Researcher: How does a small protein grip a helical surface where positively charged lysines and arginines mix with polar residues and greasy leucines? That is the problem this site on the CRISPR-associated endoribonuclease Cas2 poses for a 64-residue minibinder.

The target: MAKGRGGKDGERQRAIEPGESLTVRNRRRWFVVSYDIPDDRRRTKVMKTLNGFGKRVQYSVFECDLKQSDLERLCTLLRRLIDERQDDVRIYGLCDLCVDKVVMLGLAQRHASRAYVVV

The starting binder: GRPWFPVDYRPKGSTEPPEPAWLSIDKDGRLWIQDVDTDEEWEADADEITPASLAKAKAWIYSQ

A model of the two together, with the target as the first chain:
Amino acid sequence: MAKGRGGKDGERQRAIEPGESLTVRNRRRWFVVSYDIPDDRRRTKVMKTLNGFGKRVQYSVFECDLKQSDLERLCTLLRRLIDERQDDVRIYGLCDLCVDKVVMLGLAQRHASRAYVVV
Amino acid sequence: GRPWFPVDYRPKGSTEPPEPAWLSIDKDGRLWIQDVDTDEEWEADADEITPASLAKAKAWIYSQ
């Protein structure tokens, strides 16, 4: 898990808040995106969009390594695609310490071990 | 089906900013764009896709 990061550069979307450094805004964080979308067409559109932000790890779950600007762009695109009354999309950000605590079993365990190559 | 990846697309002759679209590449190397709103699909040229998004899409698609 800790080494399975995919990077995407996004555009900066907002001004830096008081107390927020440029380093924090450009810092990548690990996000888990989970969706429950009953309509097949909307669900497929969400999946196609998420291919550009992360890796599909389960049918409706992506893991994404994102800067804040990437996250903002992702949310903007997803809001365009979903039906707010029927669809549920959840995006969980993990702090660096929390990423190291992720437990993977089964096929997920095998994928994590493949990510040992230093690049 | 073919894998699809988001890109930034601007048709030839357009003065408007690139817009989000989905890209696929067929077995012959042809580039296919799909409109996110209408699902219309058409063959596109490489110069209609921003270079950064095309490079990312190619890398991802060929790894599938």

Modeller: Every structure and binding effect discussed here is a computed prediction, not a measurement. Changes are always to the binder, and each round is compared with the running best, initially the starting design.

Researcher: Round 1 is W4L+D8I+P20Q+W22T. On the target, W4 touches K48 and N51, D8 pairs with R73, P20 meets L77, and W22 contacts K45, K48 and T49.

Modeller: It ranks far lower, and its placement is uncertain. Removing two large rings and a salt bridge probably strips away too much.

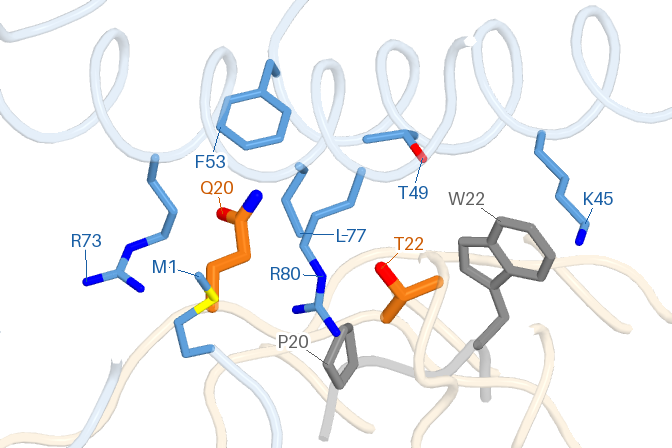
W22T and P20Q, with old side chains gray and new ones orange, near target K45, T49, R73, L77 and R80 in blue. Here and below, any dashes link polar atoms that lie close in one sampled model; the discussion ignores those that don't recur across predictions.

Researcher: What about D8E+P20D+D39E+K56N? D8 and P20 meet target R73 and L77, D39 pairs with target R41 and K45, and K56 has no regular partner.

Modeller: A predicted loss, with no reliable binding geometry. Extra negative charge apparently does not suffice, even against this basic surface.

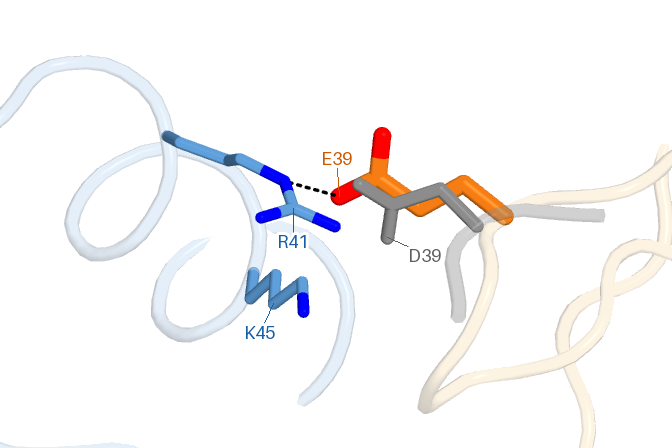
D39E beside target R41 and K45.

Researcher: Round 3 is F5N+P6T+D39Y+K56R. F5 and P6 lie against target N51 and G52, with P6 also reaching T49.

Modeller: The predicted loss is large, and the binder cannot be placed reliably. Losing that packing or D39's charge could each contribute.

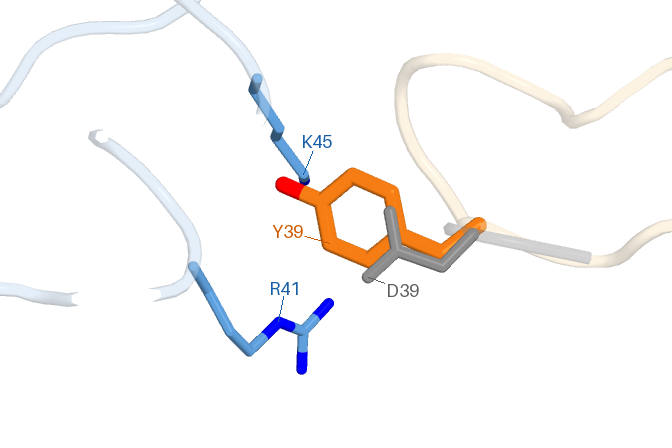
D39Y, overlaid on the earlier pose, with target R41 and K45.

Researcher: And D8E+W22L+Q34M+D39E? Besides two salt-bridging aspartates and the W22 ring, this changes Q34, which hydrogen-bonds to target K48.

Modeller: It is a much poorer predicted binder, with unresolved contacts. Leucine and methionine probably cannot replace the hydrogen bonds to target T49 and K48, though the longer acids may also matter.

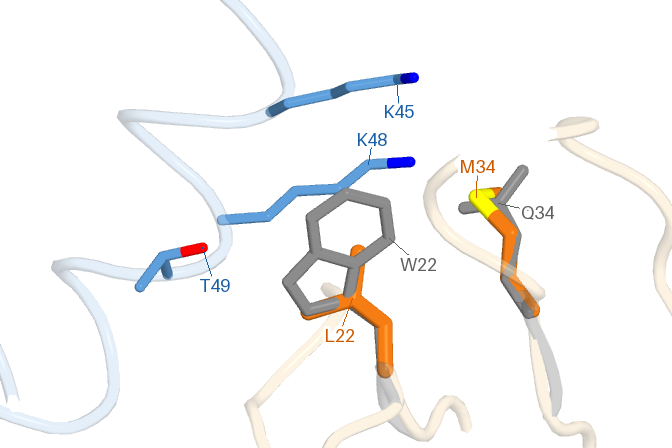
W22L and Q34M on the earlier pose, with target K45, K48 and T49.

Researcher: Round 5 is W4H alone. W4 rests against target K48 and makes a backbone hydrogen bond to target N51.

Modeller: A large predicted gain makes this the running best. Histidine keeps both contacts, and binder D37 gains a backbone hydrogen bond to target K45. That may help, but the local contacts do not explain the size of the gain.

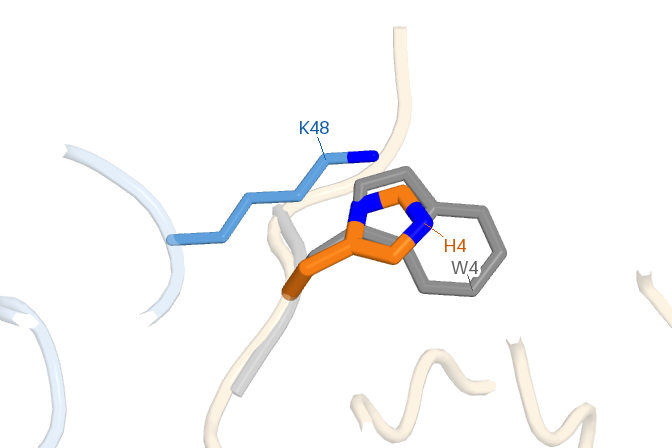
W4H beside target K48.

Researcher: Next is H4N+P6L+P20A+D39S. On the target, H4 touches K48 and N51, P6 covers T49, N51 and G52, P20 meets L77, and D39 pairs with R41 and K45.

Modeller: This ranks far lower and has no trustworthy placement. Replacing two prolines may loosen the strands, while serine gives up a charge.

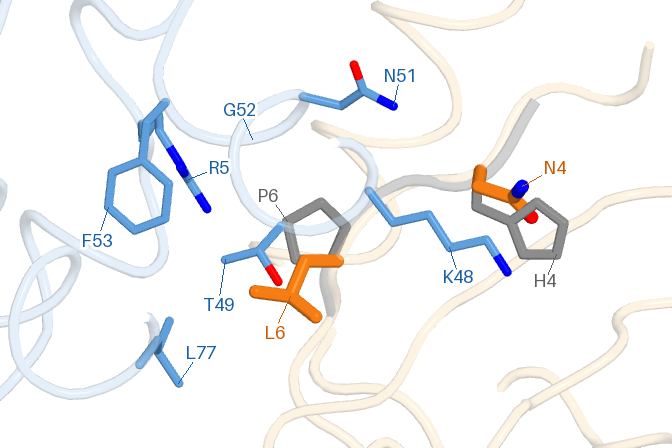
P6L and H4N on the earlier pose, with target K48, T49, N51 and G52.

Researcher: What does F5Y do? F5, in the first strand, sits against target N51 and G52.

Modeller: It brings a large predicted loss in this background. Tyrosine touches the same two residues, so the contacts offer no explanation.

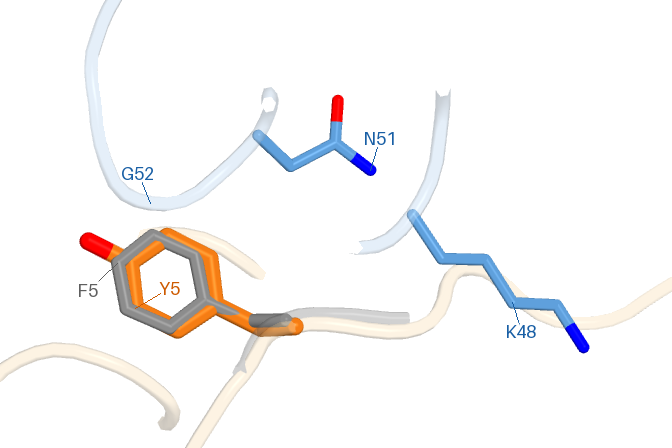
F5Y with target K48, N51 and G52.

Researcher: Round 8 is W22Q. This second-strand tryptophan lies against target K45, K48 and L81 and hydrogen-bonds to T49.

Modeller: The variant ranks far lower, with its position undetermined. A broad ring can cover the hydrocarbon stems of lysines, which flexible, polar glutamine probably does poorly.

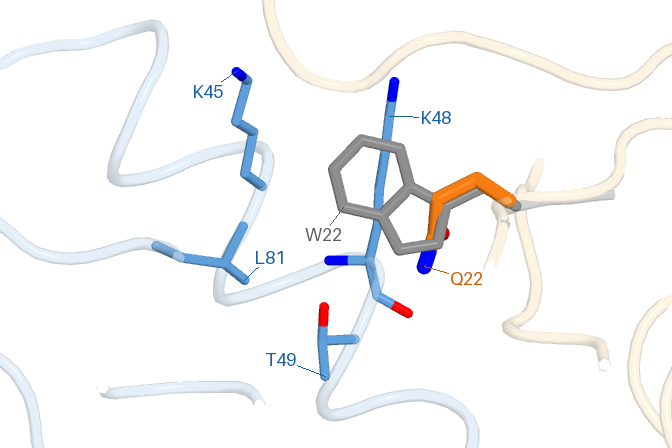
W22Q on the earlier pose, with target K45, K48, T49 and L81.

Researcher: And W60T, in the binder's helix, where tryptophan leans on target N51?

Modeller: A large predicted loss, without a dependable pose. Threonine may be too small to reach the target or to support the binder's own fold.

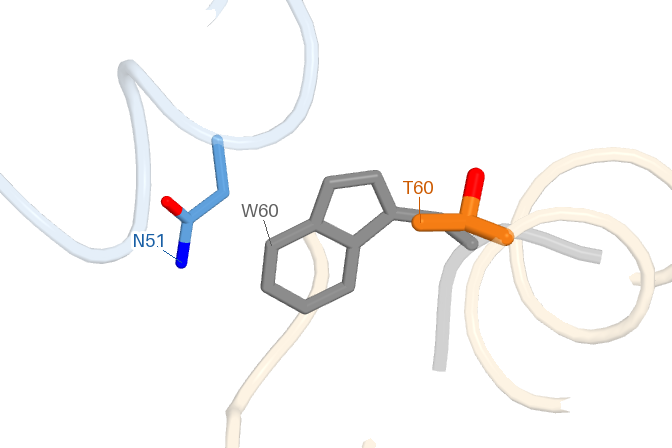
W60T on the earlier pose, with target N51.

Researcher: Round 10 is F5R+D8S+D39S+K56F. F5 covers target N51 and G52, the aspartates pair with target R73, R41 and K45, and K56 lacks a steady partner.

Modeller: It is a far poorer predicted binder, and its contacts are uncertain. Removing two acids and adding an interface arginine plausibly suits this positive surface badly.

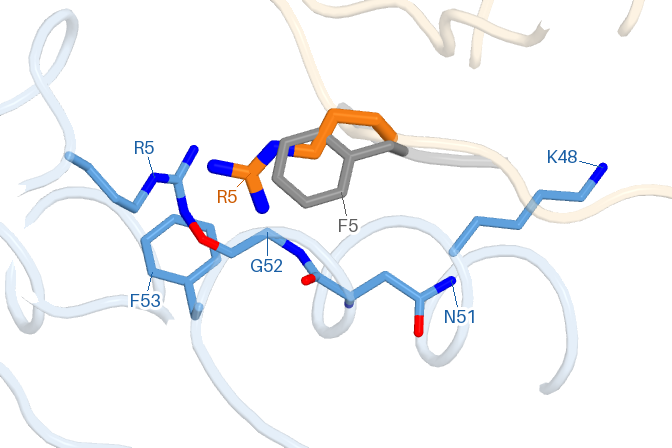
F5R on the earlier pose, near target K48, N51 and G52.

Researcher: What about Q34A? In the third strand, Q34 hydrogen-bonds to target K48.

Modeller: That ranks far lower, with no clear placement. Alanine's side chain cannot hydrogen-bond, suggesting that the lysine needs a polar partner here.

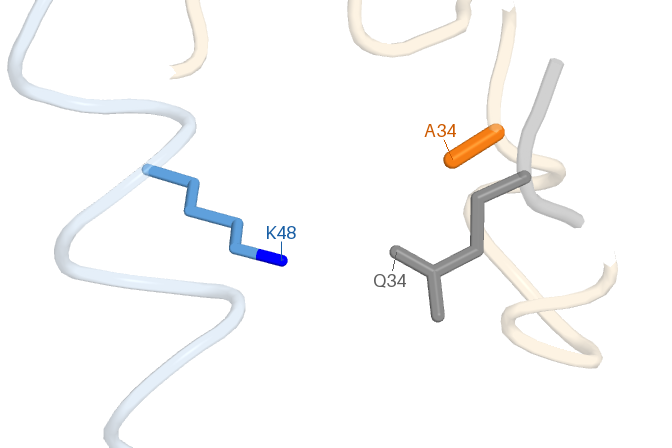
Q34A beside target K48.

Researcher: Round 12 is H4W+F5Y+W22F+Q34E. On the target, H4 touches K48 and N51, F5 covers N51 and G52, W22 contacts K45, K48, T49 and L81, and Q34 bonds to K48.

Modeller: It ranks higher and becomes the running best. W4 and Y5 keep their positions' contacts, F22 lies against target K45, K48 and T49, and E34 forms salt bridges with both lysines. Target K45 gains backbone hydrogen bonds from binder D35 and T38, while losing its links to D37 and D39.

The double salt bridge is a plausible cause, but no change is isolated. Tyrosine at position 5 loses on its own, and tryptophan at 4 earlier trails histidine, so context appears to matter.

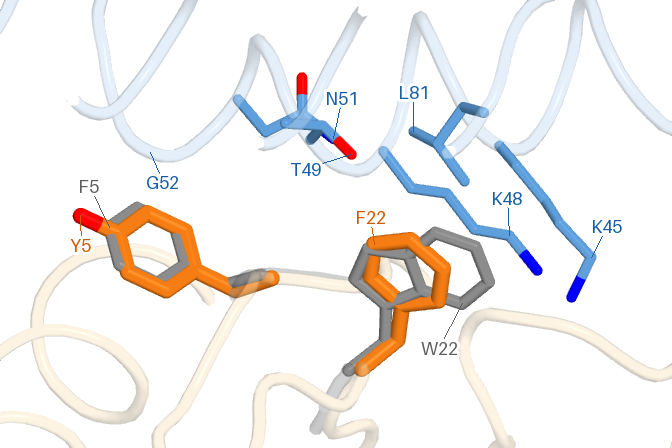
W22F and F5Y with target K45, K48, T49, N51, G52 and L81.

Researcher: From there, what does W60F do at the contact with target N51?

Modeller: The ranking is essentially unchanged, so the running best keeps W60. Phenylalanine makes the same contact, suggesting that a smaller ring suffices.

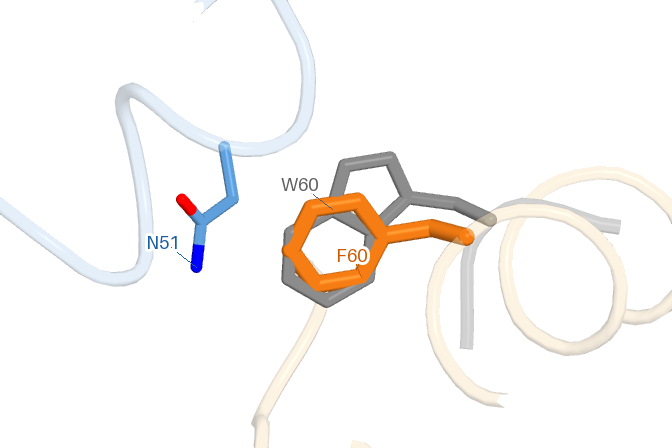
W60F beside target N51.

Researcher: Round 14 is P6E+F22Y+E34D+D39E. On the target, P6 covers T49, N51 and G52, F22 touches K45, K48 and T49, E34 bridges both lysines, and D39 pairs with R41.

Modeller: A large predicted loss, leaving the geometry in doubt. Charge may fit poorly where proline packed, and aspartate may be too short to span the lysines.

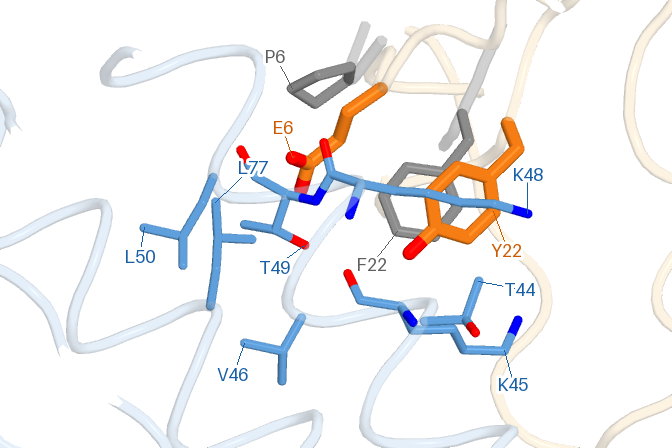
P6E and F22Y on the earlier pose, near target K45, K48, T49 and L77.

Researcher: And D8E+P20F+E34Q+W60Y? Their target partners are, respectively, R73, L77, the K45 and K48 pair, and N51.

Modeller: This is a poorer predicted binder. E8 keeps its salt bridge, F20 reaches target T49, L77 and L81, and Y60 adds a hydrogen bond to target N51. However, Q34 only hydrogen-bonds to target K48, and target K45 loses binder D35 and T38 while regaining D39. Disrupting that network may outweigh the added contacts.

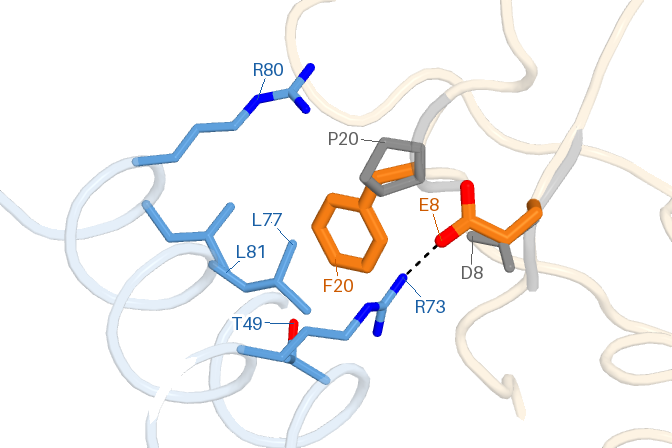
P20F and D8E with target T49, R73, L77, R80 and L81.

Researcher: Round 16 is Y5W+E34Q+V36E+T38Y. Y5 covers target N51 and G52, and E34 bridges the lysines. V36 and T38 make backbone hydrogen bonds to target K45, with V36 also touching R80 and L81.

Modeller: It ranks far lower, and no reliable arrangement emerges. Bulkier rings, lost salt bridges or a charge beside leucine could each be responsible.

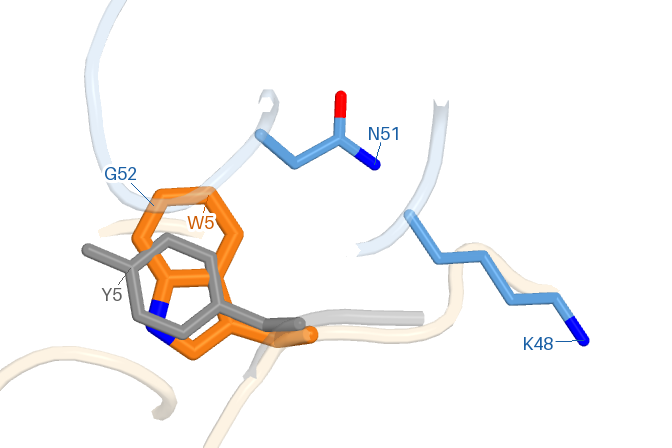
Y5W on the earlier pose, with target K48, N51 and G52.

Researcher: What about V36A alone? This loop valine sits against target R80 and L81 and bonds through its backbone to K45.

Modeller: The result is a predicted loss. Alanine keeps the backbone bond but loses the packing, so valine's nonpolar branches probably contribute.

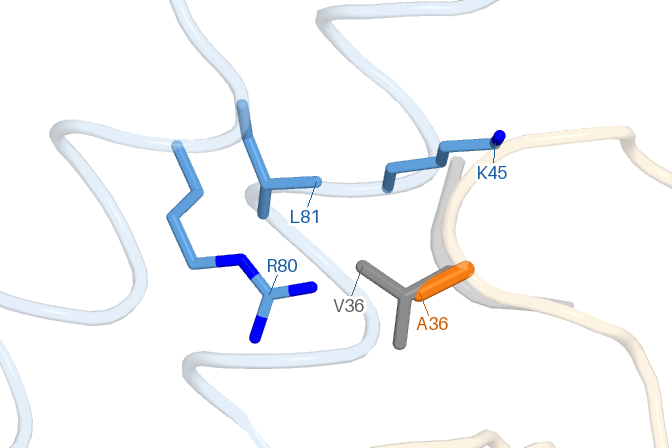
V36A with target K45, R80 and L81.

Researcher: Round 18 is Y5H+F22E+D35E+D37Q. On the target, Y5 covers N51 and G52, F22 touches K45, K48 and T49, D35's backbone bonds to K45, and D37 pairs with R80.

Modeller: The predicted loss is large, and the interface is undefined. Glutamate probably cannot replace the ring's packing, and glutamine cannot form the salt bridge.

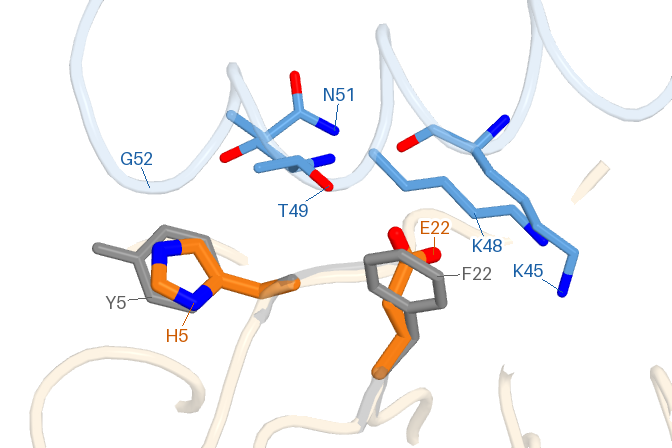
F22E and Y5H on the earlier pose, with target K45, K48, T49, N51 and G52.

Researcher: Which design is best overall?

Modeller: The one from round 12, which differs from the start by F5Y+W22F+Q34E. It ranks far higher than the start and has a confidently predicted interface.

Its sequence: GRPWYPVDYRPKGSTEPPEPAFLSIDKDGRLWIEDVDTDEEWEADADEITPASLAKAKAWIYSQ

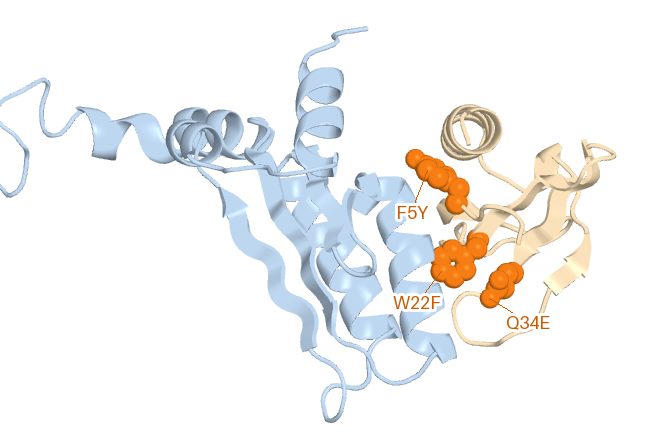
The whole final complex, with the target pale blue, the binder pale orange, and side chains that differ from the start as orange spheres.

Researcher: So what does this target want from a binder?

Modeller: The predictions favor engaging target K45 and K48 with both shape and charge: an aromatic ring at binder position 22, glutamate at 34, and loop backbone bonds from 35, 36 and 38 to K45. Around them, binder D8 pairs with target R73, E19 and D37 with target R80, and D39 with target R41.

For packing, the favored design has prolines at 6 and 20, valine at 36, and rings at 4, 5 and 60 around target N51. Tryptophan and phenylalanine serve about equally at 60, whereas the preferred rings at 4 and 5 seem to depend on context.

Single changes argue against glutamine at 22, alanine at 34 or 36, and threonine at 60. Less directly, the combinations argue against removing paired acids or trading packing residues for extra negative charge.